Mutating a nanobody against a nitroreductase domain-containing protein

Our target is a nitroreductase domain-containing protein, or possibly one domain of it: METQKMILSRKAIREYNGQITDFQLHQILEAANASPVAMGQYDNYRLTVIQDPATLAKMSGIYEAPTVIVVSANDAGAPAEVSAGAIVHNMELAAEDQGLGANYNMGGLSSIPAGVIPAGFTPVFGLTVGQTTETFTPREVSLDRIKTNFVK

Our starting binder is a nanobody of 122 residues: EVQLVESGGGVVQPGGSLRLSCAASGFTFSKYWMYWYRQAAGIERELIASIRPSGKTRYVDSVKGRFTISRDNSENTMYLQMNSLRAEDTGLYYCAREFDDDDGIDFFLFYWGQGTLVTVSS

The predicted pose of the binder on its target:
Amino acid sequence: METQKMILSRKAIREYNGQITDFQLHQILEAANASPVAMGQYDNYRLTVIQDPATLAKMSGIYEAPTVIVVSANDAGAPAEVSAGAIVHNMELAAEDQGLGANYNMGGLSSIPAGVIPAGFTPVFGLTVGQTTETFTPREVSLDRIKTNFVK
Amino acid sequence: EVQLVESGGGVVQPGGSLRLSCAASGFTFSKYWMYWYRQAAGIERELIASIRPSGKTRYVDSVKGRFTISRDNSENTMYLQMNSLRAEDTGLYYCAREFDDDDGIDFFLFYWGQGTLVTVSS
Repeated sequence: METQKMILSRKAIREYNGQITDFQLHQILEAANASPVAMGQYDNYRLTVIQDPATLAKMSGIYEAPTVIVVSANDAGAPAEVSAGAIVHNMELAAEDQGLGANYNMGGLSSIPAGVIPAGFTPVFGLTVGQTTETFTPREVSLDRIKTNFVK
Repeated sequence: EVQLVESGGGVVQPGGSLRLSCAASGFTFSKYWMYWYRQAAGIERELIASIRPSGKTRYVDSVKGRFTISRDNSENTMYLQMNSLRAEDTGLYYCAREFDDDDGIDFFLFYWGQGTLVTVSS
């Protein structure tokens, strides 16, 4: 799919009807690893893939997603937030490109059970992912949503 | 400005029924997922039901079969029909809207109403 069309077609999915395959997960994790991060310091981040139903049942704010992927950082702050935004966005687009549903998730981070996130790392941003029956079509988007001034 | 105003709460006997309403203004109601939450004393708010723009609904297990969420997009109003009420349904019931729709980032943050009190007591 053309990049512009994918960007215009993405939407948050809050209803899931199945677990993703290992291949689909691999493609999503590959997209995460291709993402830019602050100062190129990839070792400052961890990805945690949560698919265990008992662990997911203890979490709130995840729309009963069968997979949650959490980006965590060892030095939380603005650089980590910018990096996590890029990582999660690339994962969401990679999921959509495969016909999966995904949703950027902040609400589930506070309910991650102890011991799930690697020691020394703090959750920054997350993604819920699963099968969906929803379709993705390009939207028309007004340029007035974010106002622009020009310096010519 | 986003406004959500709940009504219809009251005192009811176990096994009774109540219908809650949420009047919405300040946004395009028909575009948004809408939610009912409840809060018992000393406990965090819990989601009980949701309804999408299309009318598709979801319920937590504790209310399935007893509660029905619905919406009337022409009147900008969401409803919660509560039947077979139990003492554990006592609490403050909140209408909620997510910050964004299909093209936003879901921080799972909400605009909230002020709540309407439901008391189930014999």

The site includes target strand residues N103, Y104, N105 and F125. Target loops add the basic R10, K11, R14, R139 and R145, the acidic E15 and E64, and the uncharged G61, Y63, M106 and G107. Numbering runs sequentially along each chain and follows no antibody scheme. Every structure and binding effect we discuss is computed, not measured. We compare each variant with the baseline, the best design so far. At first that is the starting nanobody, which cannot be placed reliably on the target.

Take Y35T/K56R/I105L/F107V, spread over the binder's three CDR loops, where we cannot yet assign any contacts. Does this variant still hold onto the target as well as before? No, it is predicted to hold on less well. Its placement is also uncertain, so we can neither give a structural reason nor blame any one mutation.

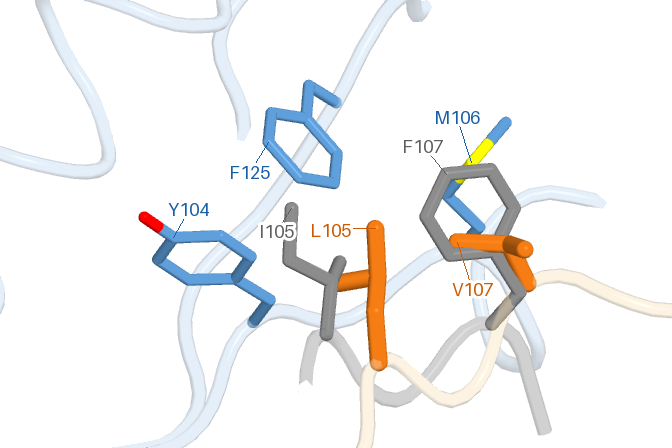
I105L and F107V near target Y104, M106 and F125, with old side chains in gray, new ones in orange and target residues in blue. In every panel, a dashed line is a polar contact in that particular model; only those that persist from model to model count as bonds in the text.

What's the likely effect of Y35N, which trades a CDR1 ring with no known partner for a small amide? Likely a loss in binding. Threonine and asparagine have now both appeared here in poorer variants, which may mean the ring is useful, but we have no contacts to confirm it.

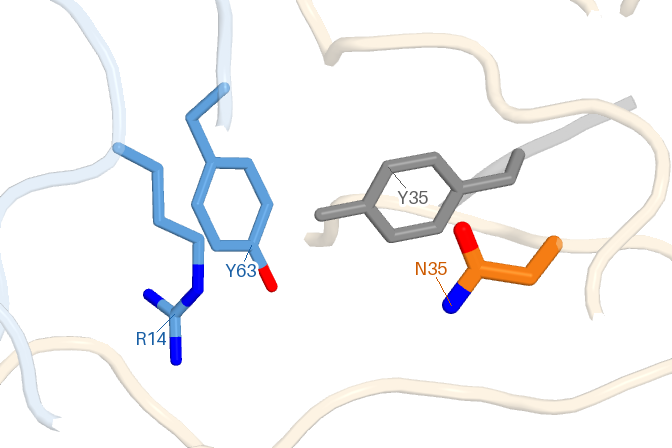
Y35N, shown with target R14 and Y63.

Binder G104 lies in CDR3, again without an assigned partner. How would you describe the impact of G104W on binding? Negative, most likely. A bulky tryptophan could crowd or stiffen the loop, though without a dependable model of the complex that remains a guess.

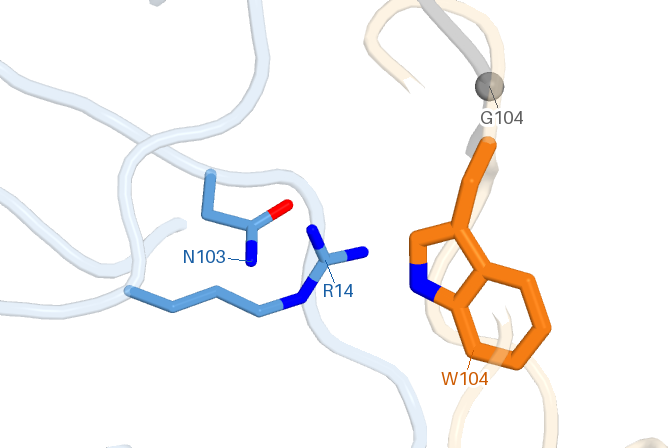
G104W beside target R14 and N103.

Now change one CDR2 residue and three in CDR3, none with established contacts. With R58K/D106Y/F107M/L109E, is binding to the target tightened or loosened? Tightened, by the look of the prediction, and this variant becomes the baseline. The nanobody now takes a definite position. Its Y106 rests against target G61 and G107 and forms a backbone-to-backbone hydrogen bond with target M106, which binder M107 also leans on. Binder K58 only grazes target E64, and E109 has no lasting partner. The CDR3 packing is a plausible reason for the gain, but the four mutations come together and share the credit.

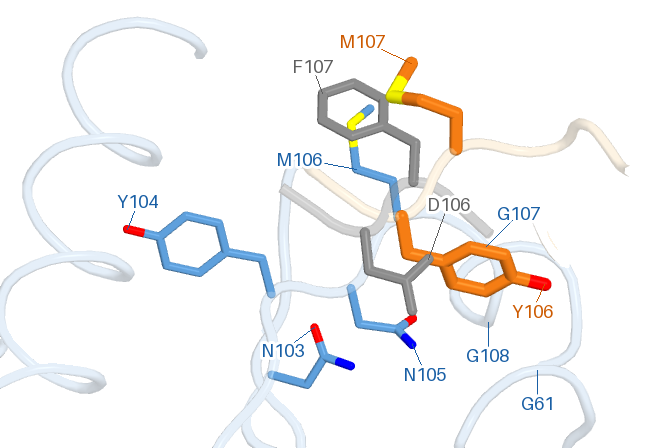
D106Y and F107M with target G61 and the stretch from N103 to G108.

Binder D102, in CDR3, forms a salt bridge with target R14, lies against K11 and hydrogen-bonds to R10 through its backbone. If I may ask, does D102Q reduce how well the binder holds on? Yes, the predicted hold is greatly reduced, and the placement becomes uncertain again. Glutamine is polar but longer and neutral, which suggests that this basic patch needs the short acid.

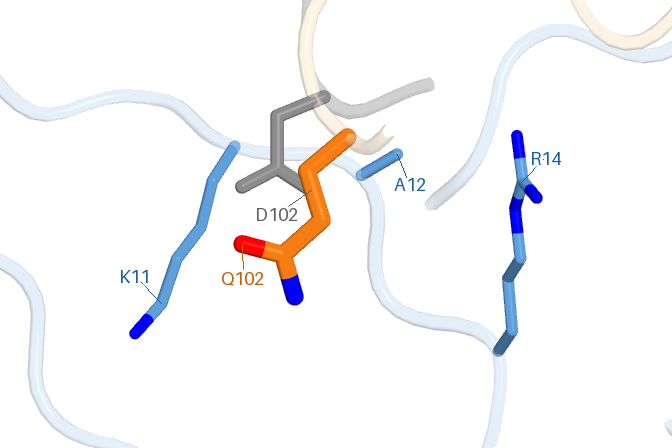
D102Q next to target K11, A12 and R14.

In CDR1, binder W33 sits against target Y63 and E64 and hydrogen-bonds to the backbone of R14. Can you tell me whether W33Y damages the interface? Yes, binding likely suffers, and no clear binding mode emerges. Tyrosine is aromatic too, but it probably cannot match both the breadth of the indole and the position of its hydrogen-bond donor.

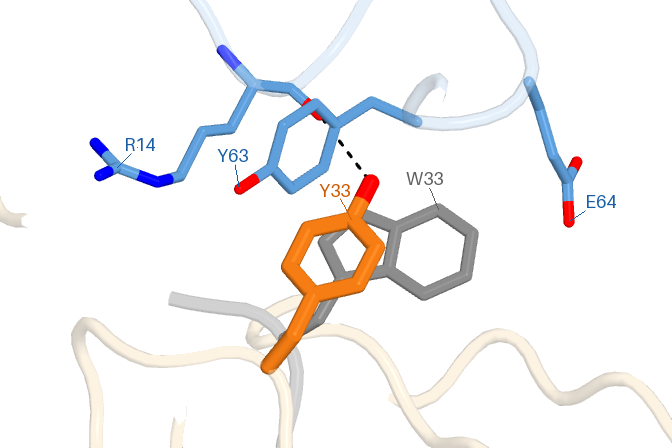
W33Y with target R14, Y63 and E64.

Return to binder Y106, lying over target G61 and G107, and remove only its hydroxyl. Does the Y106F variant hold on as well as the baseline? No, it is expected to hold on far less well, and it loses its defined position. The hydroxyl seems to matter, although it shows no hydrogen bond to the target, so the contacts leave the size of this loss unexplained.

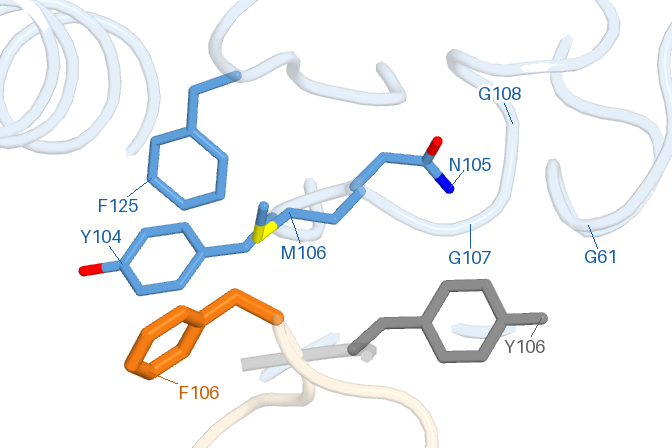
Y106F with target G61, Y104 through G108, and F125.

Binder D100, in CDR3, engages target R14 through a salt bridge and a backbone hydrogen bond. It also touches target Y63 and hydrogen-bonds to Y63 and N103. What effect would you expect from D100Y? Likely a large loss in binding. The complex can no longer be modelled with confidence, presumably because a big neutral ring fits poorly among polar partners gathered around a small carboxylate.

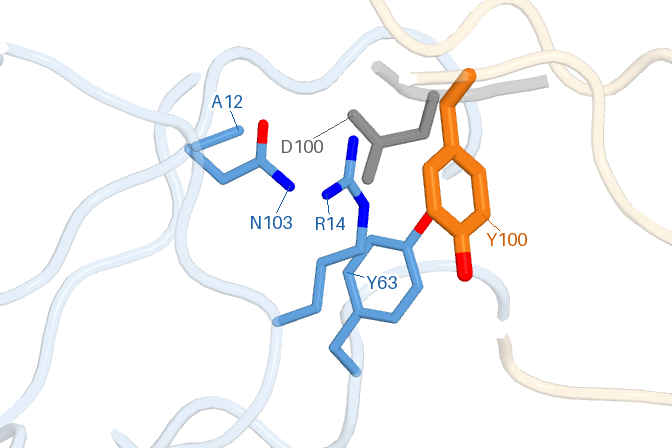
D100Y among target A12, R14, Y63 and N103.

Suppose we restore the original aspartate at binder position 106, giving up the ring that covers target G61 and G107. Does Y106D tighten or loosen binding? It loosens it, going by the model, though the binder stays in place. D106 keeps the backbone bond to target M106 and now touches and hydrogen-bonds to Y63. Meanwhile, binder Y32 and W33 lose their hydrogen bonds to target R14, and Y32 loses its packing there too. So tyrosine earns some of the earlier credit, perhaps partly by seating the binder so that CDR1 can engage.

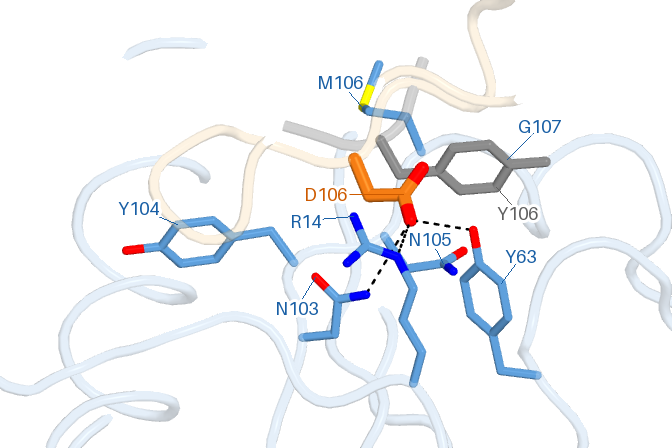
Y106D with target R14, Y63 and N103 through G107.

In the baseline, binder G104 only brushes target Y104. How would you describe the impact of G104D? Positive, most likely, and we carry it forward. D104 itself still makes little contact. Elsewhere, binder W33 gains packing with target R14, binder Y106 with target Y63, and binder F108 with target S60, while binder D100 loses its salt bridge to R14. Aspartate may adjust the loop's shape or suit the basic surroundings in a way that tryptophan, tried on the starting design, does not.

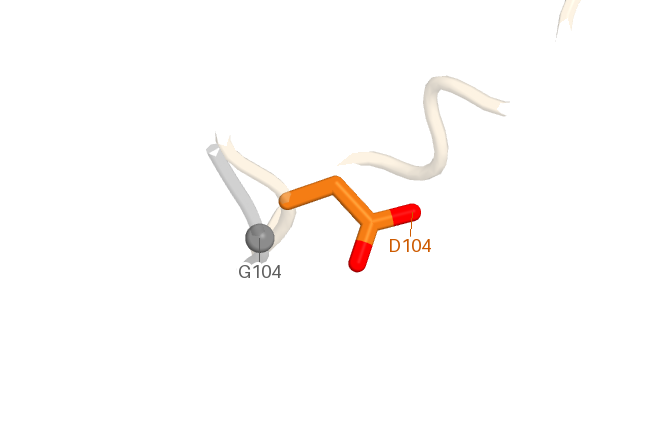
G104D, with no target residue near enough to draw.

Consider four CDR3 residues together. Binder E98 touches target Y63, and binder M107 touches target M106. Binder Y106 meets target G61 and Y63 and pairs with the backbone of Y104, M106 and G107, while binder F108 covers target S60, G61 and G107. Does E98D/Y106D/M107Y/F108L reduce the hold on the target? Yes, the computed hold is sharply reduced, with no reliable placement. Y106D has already proved unfavorable alone, but we cannot tell what each of the others adds.

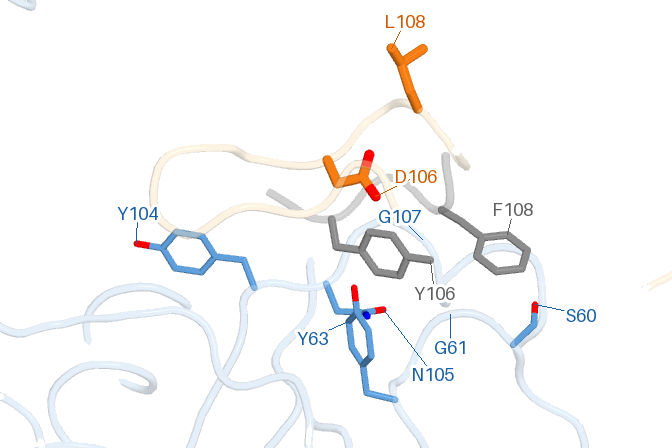
Y106D and F108L near target S60, G61, Y63, Y104, N105 and G107.

The variant W33R/E98D/M107F/F108P alters three of those same residues, plus binder W33, which lies against target R14, Y63 and E64. Would you say it damages the interface? Yes, binding likely suffers badly, and the model finds no settled arrangement. Arginine might be repelled by target R14, and proline might distort CDR3, but neither idea is tested separately.

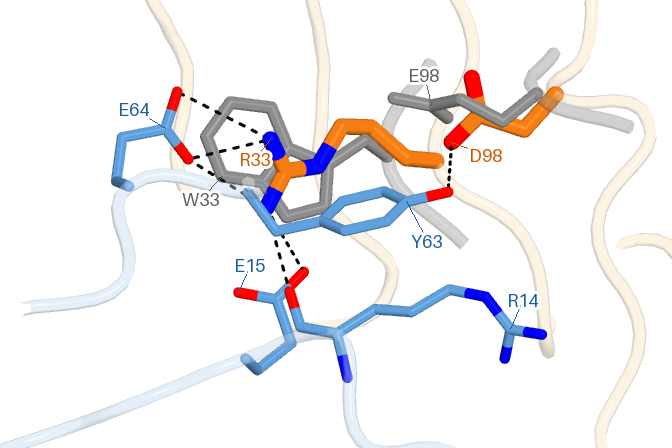
W33R and E98D with target R14, E15, Y63 and E64.

Binder D103, in CDR3, forms salt bridges with target R10, R139 and R145. Does the D103W variant still hold on as well as before? No, its predicted hold is much weaker, and its position becomes unclear. Tryptophan brings bulk and no negative charge to a cluster of arginines, which probably explains the loss.

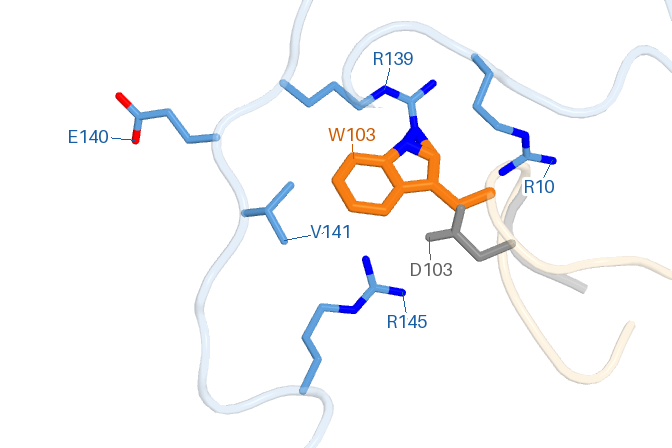
D103W beside target R10, R139, E140, V141 and R145.

Binder F108 lies across target S60, G61 and G107. What's the likely effect of F108G, which removes that side chain entirely? Likely a gain in binding, so it joins the baseline. G108 only skims target G107. Binder Y106 shifts its packing from target Y63 back to G107, and binder I105 loses touch with target M106. Perhaps the extra room or flexibility lets Y106 settle better. Notice that a side chain can touch the target without helping the design.

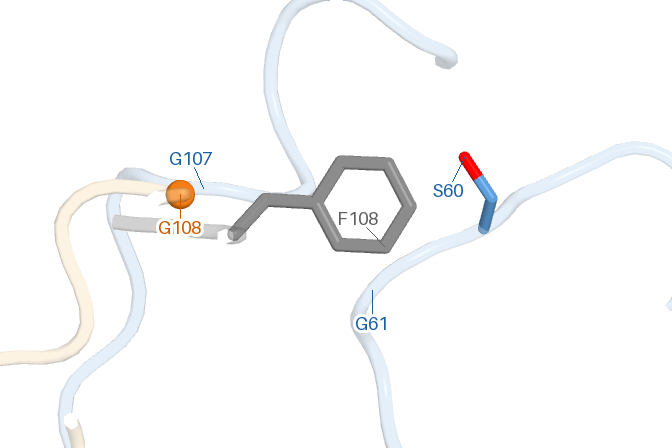
F108G with target S60, G61 and G107.

Binder F99, near the start of CDR3, has no persistent contact with the target. How would you rate the impact of F99V? Positive, most likely, and we keep it. V99 has no steady partner either, but binder K31 no longer sits close to target K11. Separating those positive charges may account for the gain, perhaps through a shift in how the loops sit together.

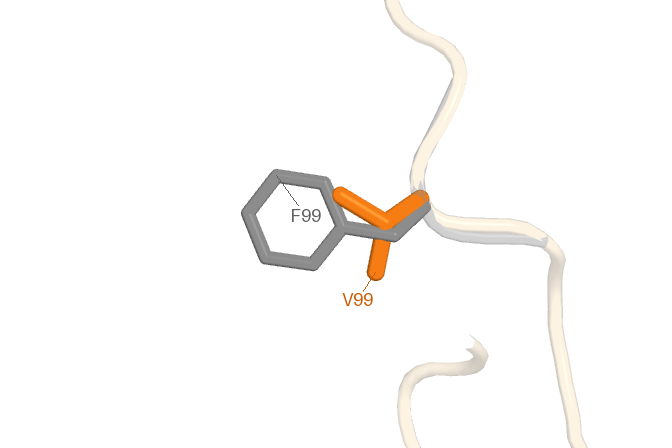
F99V, with no target residue within drawing range.

Binder Y106 now rests on target G61 and G107 and pairs with the backbone of target Y104, M106 and G107. With Y106I, is binding tightened or loosened? Greatly loosened, according to the prediction. The backbone bonds survive, but isoleucine lies against target Y63, N103 and N105 instead. Binder E98 gains a hydrogen bond to target Y63 and binder D100 regains its salt bridge to R14, while binder K31 comes near that same positively charged arginine. Since phenylalanine, aspartate and isoleucine all fall short, this position may need a ring and a polar tip together.

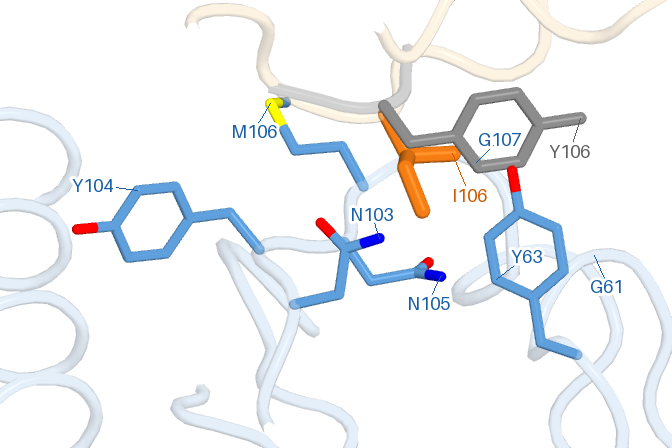
Y106I with target G61, Y63 and N103 through G107.

The best design overall carries R58K/F99V/G104D/D106Y/F107M/F108G/L109E. It has a confidently modelled interface and is predicted to bind far better than the starting nanobody: EVQLVESGGGVVQPGGSLRLSCAASGFTFSKYWMYWYRQAAGIERELIASIRPSGKTKYVDSVKGRFTISRDNSENTMYLQMNSLRAEDTGLYYCAREVDDDDDIYMGEFYWGQGTLVTVSS

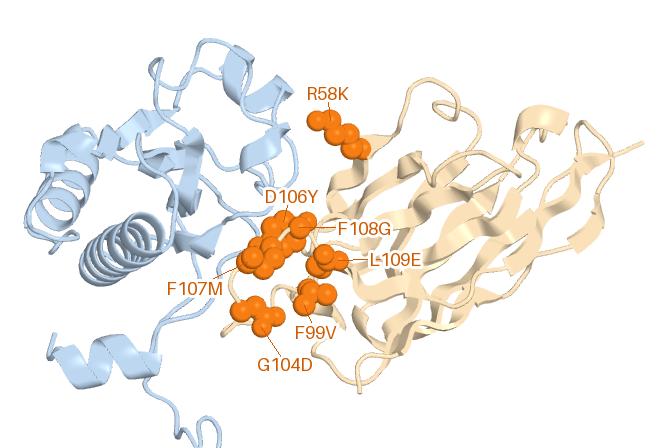
The final complex, with the target in pale blue, the binder in pale orange and side chains that differ from the start as orange spheres.

So what does this target want from a binder? The predictions favor short acids in CDR3: D102 for target R14, D103 for the target's R10, R139 and R145 cluster, and D100 for hydrogen bonds to target Y63 and N103. They favor tyrosine at binder position 106, with its ring over target G61 and G107 and its backbone paired with the target's, and tryptophan at position 33 against target R14, Y63 and E64.

Other contacts support the final model, though no variant isolates their value. Binder I105 meets target Y104 and F125, binder M107 meets target M106, binder E98 meets target Y63, and binder Y32 engages target R14. In CDR2, binder R52 forms salt bridges with target E15 and E64, and binder K58 with E64.

Around these contacts, the predictions favor valine at binder position 99, aspartate at 104 and glycine at 108, each apparently helping indirectly. They argue against replacing D100, D102 or D103 with neutral or bulky residues, and against assuming that a similar aromatic ring can stand in for W33 or Y106. More tentatively, they favor keeping binder K31 away from the target's positive charges.